# Notebook: a nanobody against a bacterial DUF3006 domain

One tryptophan stands out on the face of the target that this nanobody covers: a broad, greasy side chain on a β-strand, with phenylalanines, a valine and a tyrosine nearby. Around this nonpolar patch lie charged residues, mostly arginines with a few acids. A binder here has to satisfy both characters at once. The target is a DUF3006 domain-containing protein from Bacteria, a family named for its still unknown function.

Structures and binding outcomes alike come from a computer model's scoring of predicted complexes; none is measured.

Target sequence: MIVRAFVDRIETLEEGERVAVLVVRWQPGDYFTWVVPLEWLPPNTKESHWLLVTFEPDTETQQRIHQQIEQTLKELQSGDEV

Starting nanobody: QVKLEESGGGLVQAGGSLRLSCAASGSTFRIFAMGWFRQAPGKEREFVADIDLIANITYYADSVKGRFTIYRDNYKNTVYLQMNSLKPEDTAVYYCNAFYLRTGEQYWGQGTQVTVSS

Predicted starting complex, target first:
């Protein structure tokens, strides 16, 4: 899924962190703001720029956690220590 | 204070046309988008059309595509909804809506009645 975001503004927080405030049309006629660290965004991102945002599954982490659960269950059935 | 004023509603025969207007005032902040929703008695409010005022990108509900056109005034915070080939099922109160930059706030108008007689 690809989401289009508009960079409304860039702000500096009290601790010096820089963030971008993005505007996203998430449903027909409906919008929300999304605050992200500026360092997550492409270099030279500025106010009034547009971004394309994608989410990708982290299948490696999901598989690792699944394997850890399977191993723990196997050890509990056999009486082995984890 | 932010105010959205709709106008242009009324009674029209099926197959006729109306143009709605919505003017936003009361803020110096830039508007990201303006649009229209409608609500018929006993029904949920539904999306009709909106326009992104930054890139002039328009969106339409399937039920109105080809019949309704949303467009903006280039010099003011005003949008229009040209409604052609009106049907009785278009009868509803039409609400204007605006989403503002900087504050992230959304505002609604009071609504304007559109009645399409068969």

Numbering runs sequentially along each chain, so it may differ from standard antibody schemes. The tryptophan is the target's Trp50. In the starting model, the binder's Phe32 (CDR1) and Ile54 (CDR2) pack against it, while the binder's Asp50 (CDR2) forms a salt bridge with the target's Arg25. CDR3 covers the target's Val23, Tyr31 and Phe32. Each trial below modifies the best design so far, called the template.

## Trial 1: Phe99→Tyr

Phe99 sits in the binder's CDR3, packed on the target's Val23, Tyr31 and Phe32. The substitution keeps the aromatic ring and adds a hydroxyl.

Binding of this nanobody to the target, given Phe99→Tyr, is predicted to drop. The new Tyr99 still packs on the target's Val23 and Tyr31 but no longer on its Phe32. Elsewhere, the binder's Asp50 loses a hydrogen bond to the backbone of the target's Gly29. A likely reason is that the polar hydroxyl suits this nonpolar pocket poorly. The template stays as it is.

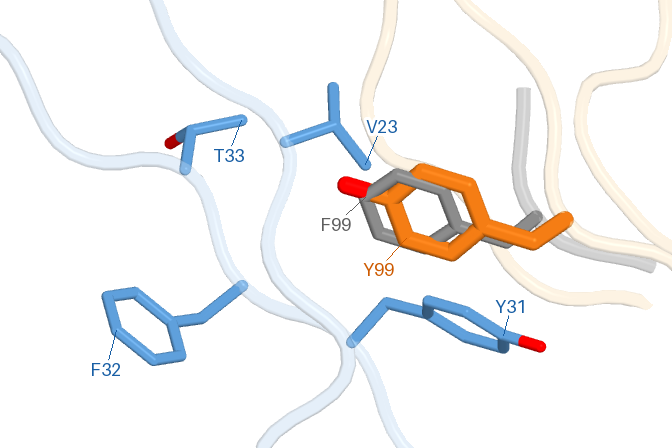
Phe99→Tyr in close-up, with the old side chain in gray, the new one in orange and the target's Val23, Tyr31, Phe32 and Thr33 in blue. Throughout, dashed lines are the polar contacts of just the one model drawn; some don't hold up in repeat predictions, and the text doesn't count them.

## Trial 2: Asp52→Glu with Gln106→Leu

Two substitutions enter together. The binder's Asp52, in CDR2, packs on the target's Trp50. Its Gln106, in CDR3, only brushes the target's Gly29 and Asp30.

The binder with both substitutions should, by the model's estimate, bind the target more avidly than the template. Glu52 now forms a salt bridge with the target's Arg4 and packs on its Tyr31, whereas Leu106 makes no lasting contact. The longer acid's reach to an opposite charge may contribute, but the pair came together and the gain cannot be assigned to either. Both are carried forward.

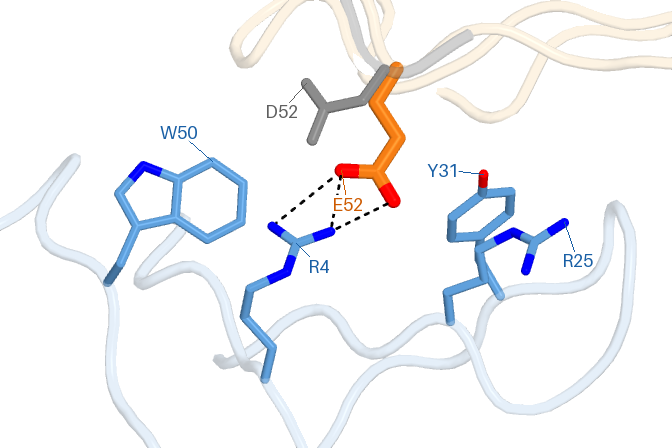
Asp52→Glu in close-up, with the target's Arg4, Arg25, Tyr31 and Trp50.

## Trial 3: Arg102→Trp

The binder's Arg102, in CDR3, lies against the target's Arg9, a neighbor of like charge. Its backbone also hydrogen-bonds to the target's Asp8 and Arg9. The substitution removes the charge and brings in a large aromatic ring.

Swapped into the template, the Arg102→Trp change is predicted not to alter binding to the target. Trp102 keeps the backbone hydrogen bonds and still packs on Arg9. Since those bonds come from the binder's backbone, they can survive a change of side chain, which may be why little shifts. The substitution is not adopted.

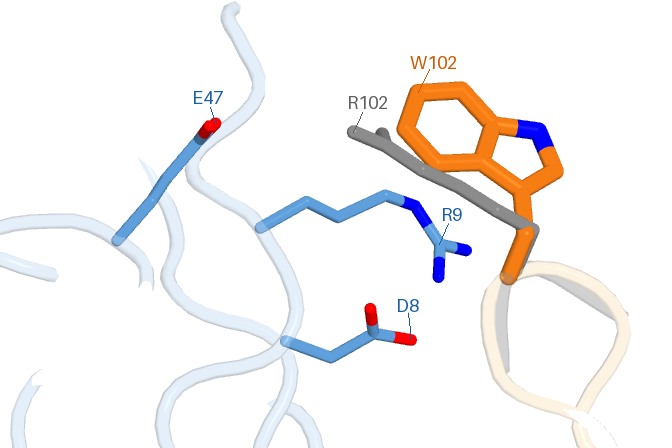
Arg102→Trp in close-up, with the target's Asp8, Arg9 and Glu47.

## Trial 4: Ala33→Phe with Ala55→Ser

The binder's Ala33, in CDR1, packs on the target's Tyr31. Its Ala55, in CDR2, packs on the target's Trp50. The first substitution adds a good deal of bulk; the second adds a small polar group.

Binding of this nanobody to the target, given Ala33→Phe and Ala55→Ser, is predicted to drop. Phe33 reaches the target's Arg25 as well as Tyr31, while Ser55 hardly meets Trp50. The binder's Glu52 gains a salt bridge with Arg25, but its Asp50 loses a hydrogen bond to Tyr31. Bulk at position 33 may disturb its surroundings, though the two changes are not separated. The template stands.

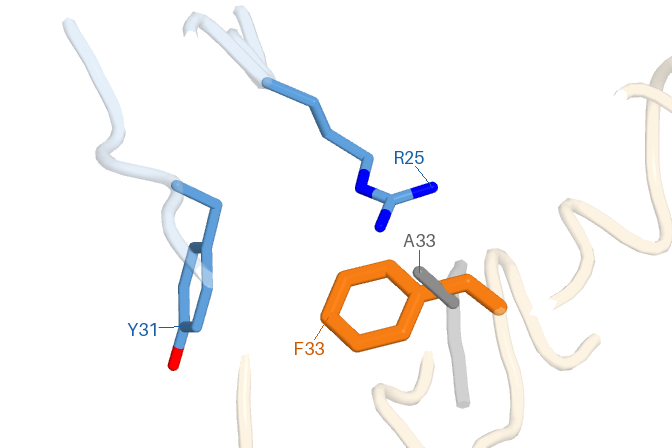
Ala33→Phe in close-up, with the target's Arg25 and Tyr31.

## Trial 5: Leu101→Pro

The binder's Leu101, in CDR3, packs on the target's Phe6 and Asp8. Proline is smaller and more rigid.

The binder with Leu101→Pro should, in the model's ranking, bind the target more avidly than the template. Pro101 packs on the target's Asp8 and Val23. Around it, the binder's Arg30 forms a salt bridge with Asp8, and its Arg102 forms one with the target's Glu11. In exchange, Arg102 gives up its backbone hydrogen bonds to Asp8 and Arg9. The contacts alone do not show which of these shifts matters. Pro101 joins the template.

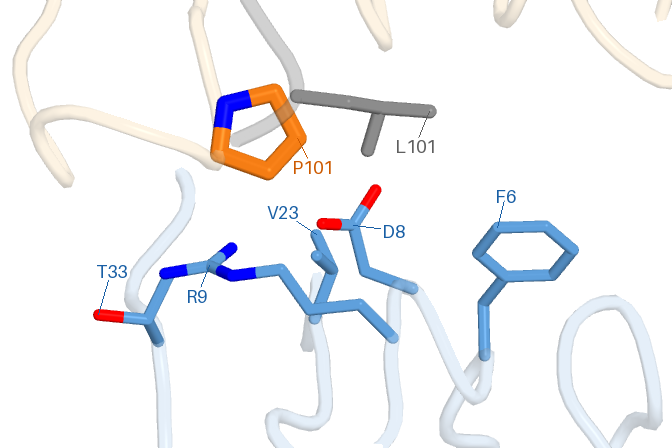
Leu101→Pro in close-up, with the target's Phe6, Asp8, Arg9, Val23 and Thr33.

## Trial 6: Arg102→Tyr

In the current template, the binder's Arg102 pairs with the target's Glu11 while lying close to the like-charged Arg9. Tyrosine keeps some size but carries no charge.

Swapped into the template, the Arg102→Tyr change is predicted not to alter binding to the target. Tyr102 merely grazes Arg9, and the salt bridge is gone. Losing an attraction to Glu11 and a repulsion from Arg9 together may roughly cancel. The template is unchanged.

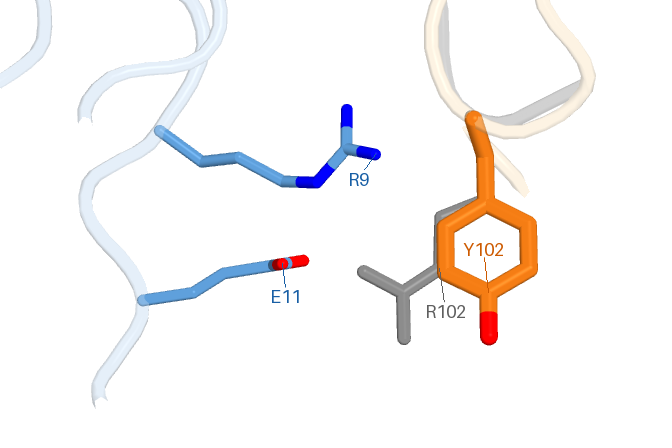
Arg102→Tyr in close-up, with the target's Arg9 and Glu11.

## Trial 7: Arg30→Ser

The binder's Arg30, in CDR1, makes a salt bridge with the target's Asp8 and a hydrogen bond to that residue's backbone. Serine is short and uncharged.

Binding of this nanobody to the target, given Arg30→Ser, is predicted to stay level. Ser30 makes no lasting contact with the target, so both interactions vanish at no visible cost. One inference is that this charge pair adds little overall. The template keeps Arg30.

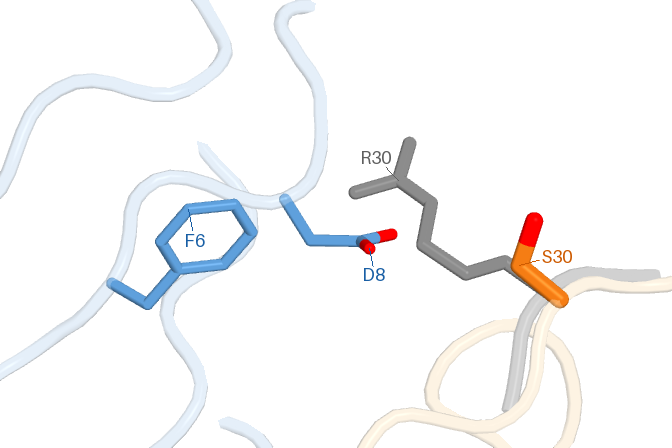
Arg30→Ser in close-up, with the target's Phe6 and Asp8.

## Trial 8: Leu106→Tyr

The binder's Leu106, in CDR3, sits at the edge of the interface, with only fleeting contact with the target's Gly29 and Asp30. Tyrosine offers a larger side chain and a hydroxyl.

The binder with Leu106→Tyr should, according to the prediction, bind the target less avidly than the template. Yet Tyr106 gains contacts: hydrogen bonds to Asp30 and to the backbone of Gly29 and Tyr31, plus packing on Asp30 and Tyr31. Meanwhile the binder's Phe32 loses its packing on the target's Trp50. The contact list does not explain the result, and it shows that more contacts need not mean a better ranking. Leu106 remains.

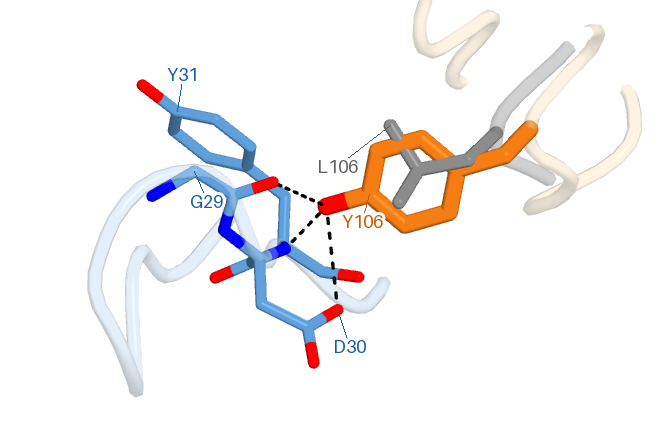
Leu106→Tyr in close-up, with the target's Gly29, Asp30 and Tyr31.

## Trial 9: Arg30→Gln

Position 30 of the binder returns, again starting from the arginine that pairs with the target's Asp8. Glutamine is longer than serine and polar, but it is neutral.

Swapped into the template, the Arg30→Gln change is predicted not to alter binding to the target. Gln30 finds no stable partner on the target. As with serine, the lost charge pair appears to be worth little. The template is kept.

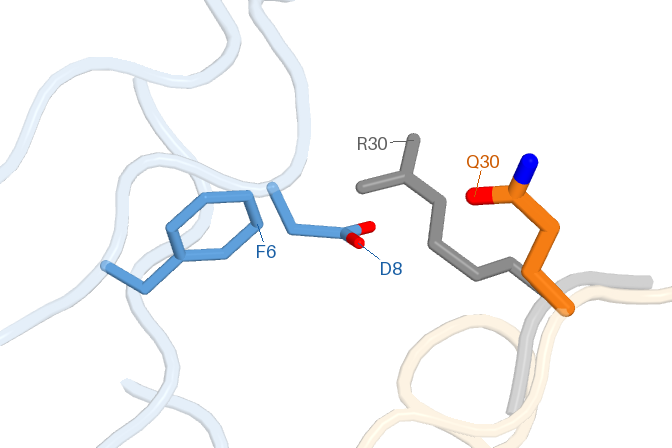
Arg30→Gln in close-up, with the target's Phe6 and Asp8.

## Trial 10: Phe99→Trp

In the current template, the binder's Phe99 packs on the target's Val23, Tyr31, Phe32 and Thr33. Tryptophan is larger and still aromatic.

Binding of this nanobody to the target, given Phe99→Trp, is predicted to stay level. Trp99 keeps all four packing contacts and adds a hydrogen bond to the backbone of Tyr31. The binder's Phe32, however, loses its contact with the target's Trp50. The broad aromatic surface probably preserves what phenylalanine provides. Phe99 stays in the template.

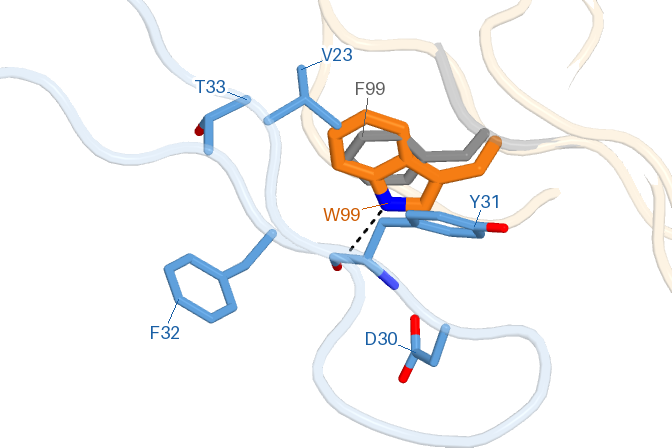
Phe99→Trp in close-up, with the target's Val23, Asp30, Tyr31, Phe32 and Thr33.

## Trial 11: Arg30→Ile with Ala33→Thr

Both substitutions fall in the binder's CDR1. Arg30 pairs with the target's Asp8, and Ala33 packs on the target's Tyr31.

The binder with both substitutions should, in the model's view, bind the target far less avidly than the template. Ile30 has no stable contact, while Thr33 still packs on Tyr31 and adds a hydrogen bond to it. The binder's Asp50 loses its own bond to Tyr31, and its Phe37 and Phe47 come away from the target's Gly29. Extra polarity and size at position 33 may be unwelcome, but the pair leaves the cause open. Neither substitution is retained.

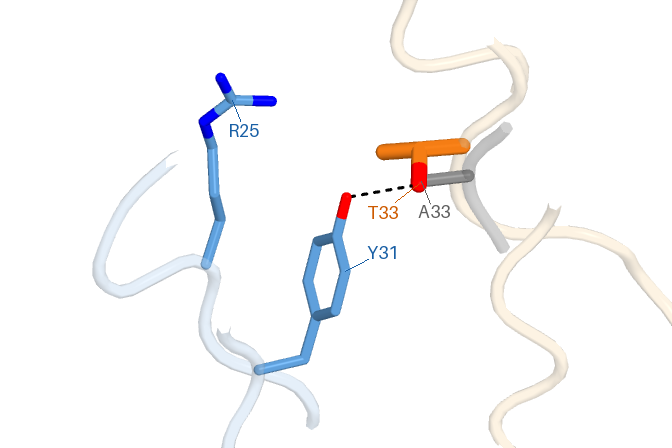
Ala33→Thr in close-up, with the target's Arg25 and Tyr31.

## Trial 12: Glu52→Asp

The binder's Glu52 forms a salt bridge with the target's Arg4 and packs on its Tyr31. This substitution restores the shorter acid of the starting design while leaving Leu106 and Pro101 in place.

Swapped into the template, the Glu52→Asp change is predicted not to alter binding to the target. Asp52 only skims Trp50, and the Arg4 salt bridge disappears. The binder's Asp50 regains a hydrogen bond to the backbone of Gly29, and its Ile54 packs on Trp50 again, which may offset the loss. Glu52 remains.

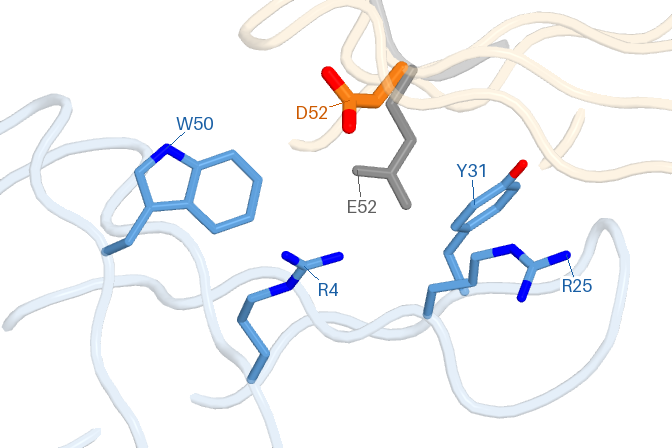
Glu52→Asp in close-up, with the target's Arg4, Arg25, Tyr31 and Trp50.

## Trial 13: Asp50→Tyr

The binder's Asp50, in CDR2, forms a salt bridge with the target's Arg25 and a hydrogen bond to its Tyr31. Tyrosine replaces a compact negative charge with a neutral ring.

Binding of this nanobody to the target, given Asp50→Tyr, is predicted to drop sharply. Tyr50 packs on the target's Pro28, Gly29 and Tyr31. The binder's Glu52 swings its salt bridge from Arg4 to Arg25, leaving Arg4 without its partner. Losing the negative charge at position 50 is the likely cause, since packing cannot replace it. The template holds.

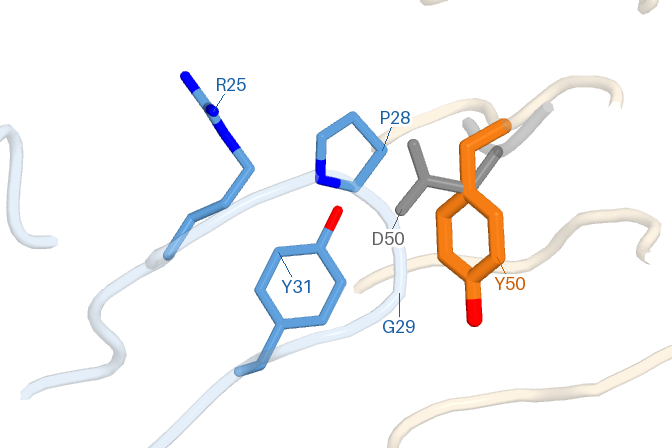
Asp50→Tyr in close-up, with the target's Arg25, Pro28, Gly29 and Tyr31.

## Trial 14: Phe99→Leu with Leu106→His

Both substitutions are in the binder's CDR3. Phe99 packs on the target's Val23, Tyr31, Phe32 and Thr33; Leu106 lightly touches Gly29 and Asp30.

The binder with both substitutions should, by prediction, bind the target far less avidly than the template. Leu99 retains only Tyr31, while His106 gains a hydrogen bond to Asp30. The binder's Glu52 also loses its salt bridge with Arg4. The smaller, non-aromatic side chain at 99 plausibly leaves the pocket underfilled, but the share due to His106 is unknown. The template is unaltered.

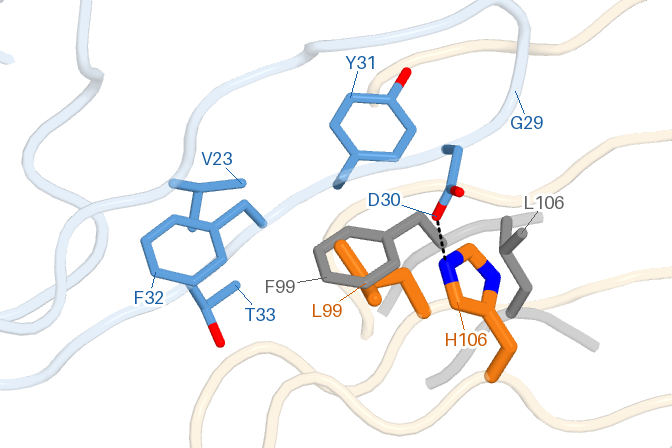
Phe99→Leu and Leu106→His in close-up, with the target's Val23, Gly29, Asp30, Tyr31, Phe32 and Thr33.

## Trial 15: Arg102→Glu

The binder's Arg102 again lies between the target's Glu11, its salt-bridge partner, and the like-charged Arg9. Glutamate reverses its charge.

Swapped into the template, the Arg102→Glu change is predicted not to alter binding to the target. Glu102 hardly touches Arg9, and the Glu11 salt bridge is lost. With so little contact, the side chain's charge probably counts for little here. Arg102 stays.

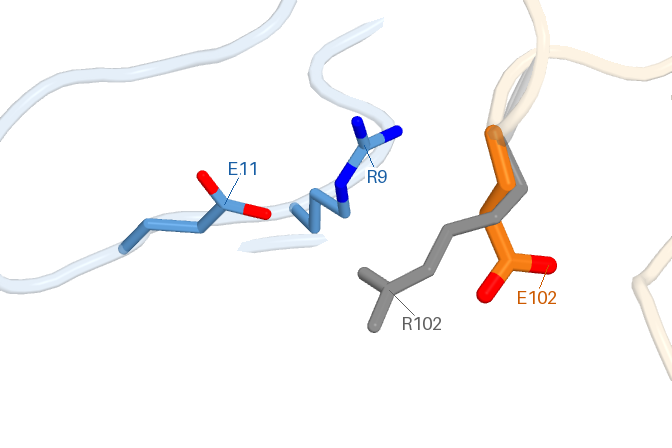
Arg102→Glu in close-up, with the target's Arg9 and Glu11.

## Trial 16: Phe32→Val with Asp50→Ser

The binder's Phe32, in CDR1, packs on the target's Phe6, Val23, Tyr31 and Trp50. Its Asp50 holds Arg25 and Tyr31. The substitutions shrink the first side chain and remove the charge from the second.

Binding of this nanobody to the target, given Phe32→Val and Asp50→Ser, is predicted to drop steeply. The model cannot place this variant reliably, so no new contacts can be read. Loss of aromatic bulk and of negative charge would both fit, without showing how much each matters. Neither is adopted.

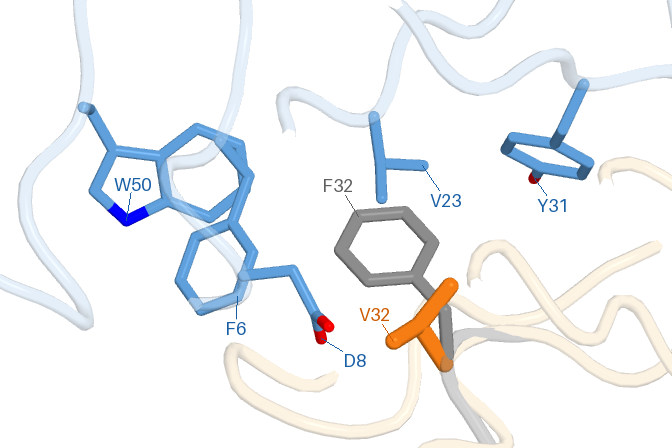
Phe32→Val laid onto the earlier design's pose, with the target's Phe6, Asp8, Val23, Tyr31 and Trp50.

## Trial 17: Ile54→Phe with Tyr59→Glu

Both substitutions are in the binder's CDR2. Ile54 packs on the target's Phe6. Tyr59 hydrogen-bonds to the target's Arg4 and packs on its Arg25.

The binder with both substitutions should, as modelled, bind the target less avidly than the template. Phe54 settles against nothing, and Glu59 forms a salt bridge with Arg25 just as the binder's Asp50 loses its own. The new acid may simply compete for the same arginine, though the effect of Phe54 is not separated. The template stands.

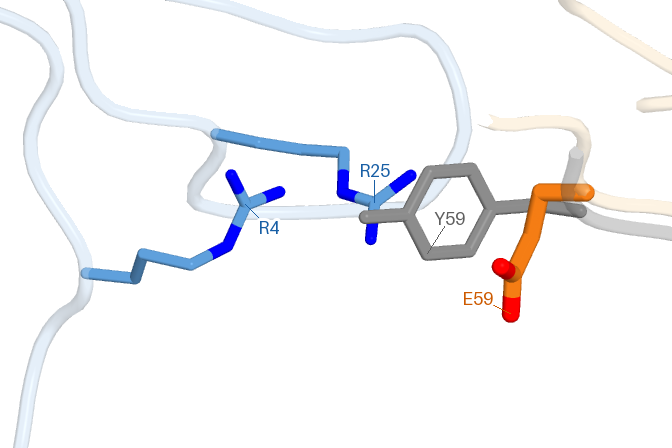
Tyr59→Glu in close-up, with the target's Arg4 and Arg25.

## The final design

The last template differs from the starting nanobody by Asp52→Glu, Gln106→Leu and Leu101→Pro. It is predicted to bind far better than the start, with moderate confidence in the modelled interface.

Final nanobody: QVKLEESGGGLVQAGGSLRLSCAASGSTFRIFAMGWFRQAPGKEREFVADIELIANITYYADSVKGRFTIYRDNYKNTVYLQMNSLKPEDTAVYYCNAFYPRTGELYWGQGTQVTVSS

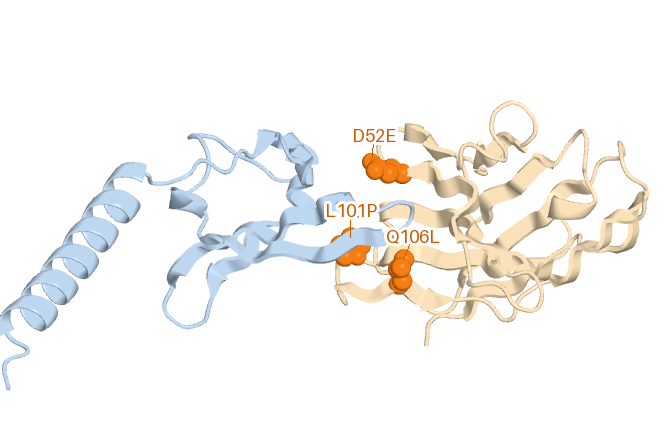
The whole final complex, with the target in pale blue, the binder in pale orange and the side chains that differ from the start as orange spheres.

## What this target wants from a binder

The predictions favor an aromatic anchor in CDR3 beside a negative charge in CDR2. At binder position 99, facing the target's Val23, Tyr31 and Phe32, phenylalanine and tryptophan rank alike. Tyrosine does worse, and leucine falls far behind in a paired trial. At position 50, an acid facing the target's Arg25 looks essential: tyrosine alone is very costly, and serine fails in company with a change at Phe32. That Phe32 spans the target's Phe6, Val23, Tyr31 and Trp50, so keeping it is prudent, though it is never tested alone.

Proline at position 101 is the one gain traced to a single substitution. Position 52 accepts either acid in the later template, so the earlier gain shared with Leu106 cannot be credited to Glu52. At 106, leucine is favored over tyrosine, and histidine appears only in a poor pair. Alanine at 33 seems the safer choice, since phenylalanine and threonine both appear in losing pairs. Keeping Ile54 and Tyr59 is likewise favored, but only by a joint trial.

Positions 30 and 102 are more forgiving. Serine or glutamine can replace Arg30, and tryptophan, tyrosine or glutamate can replace Arg102, with no predicted change; isoleucine at 30 is seen only in a poor pair. Salt bridges there look dispensable, unlike the charge at position 50. The predictions advise against putting polar groups into the aromatic pocket, giving up the acid that faces Arg25, or judging a substitution by the number of contacts it adds.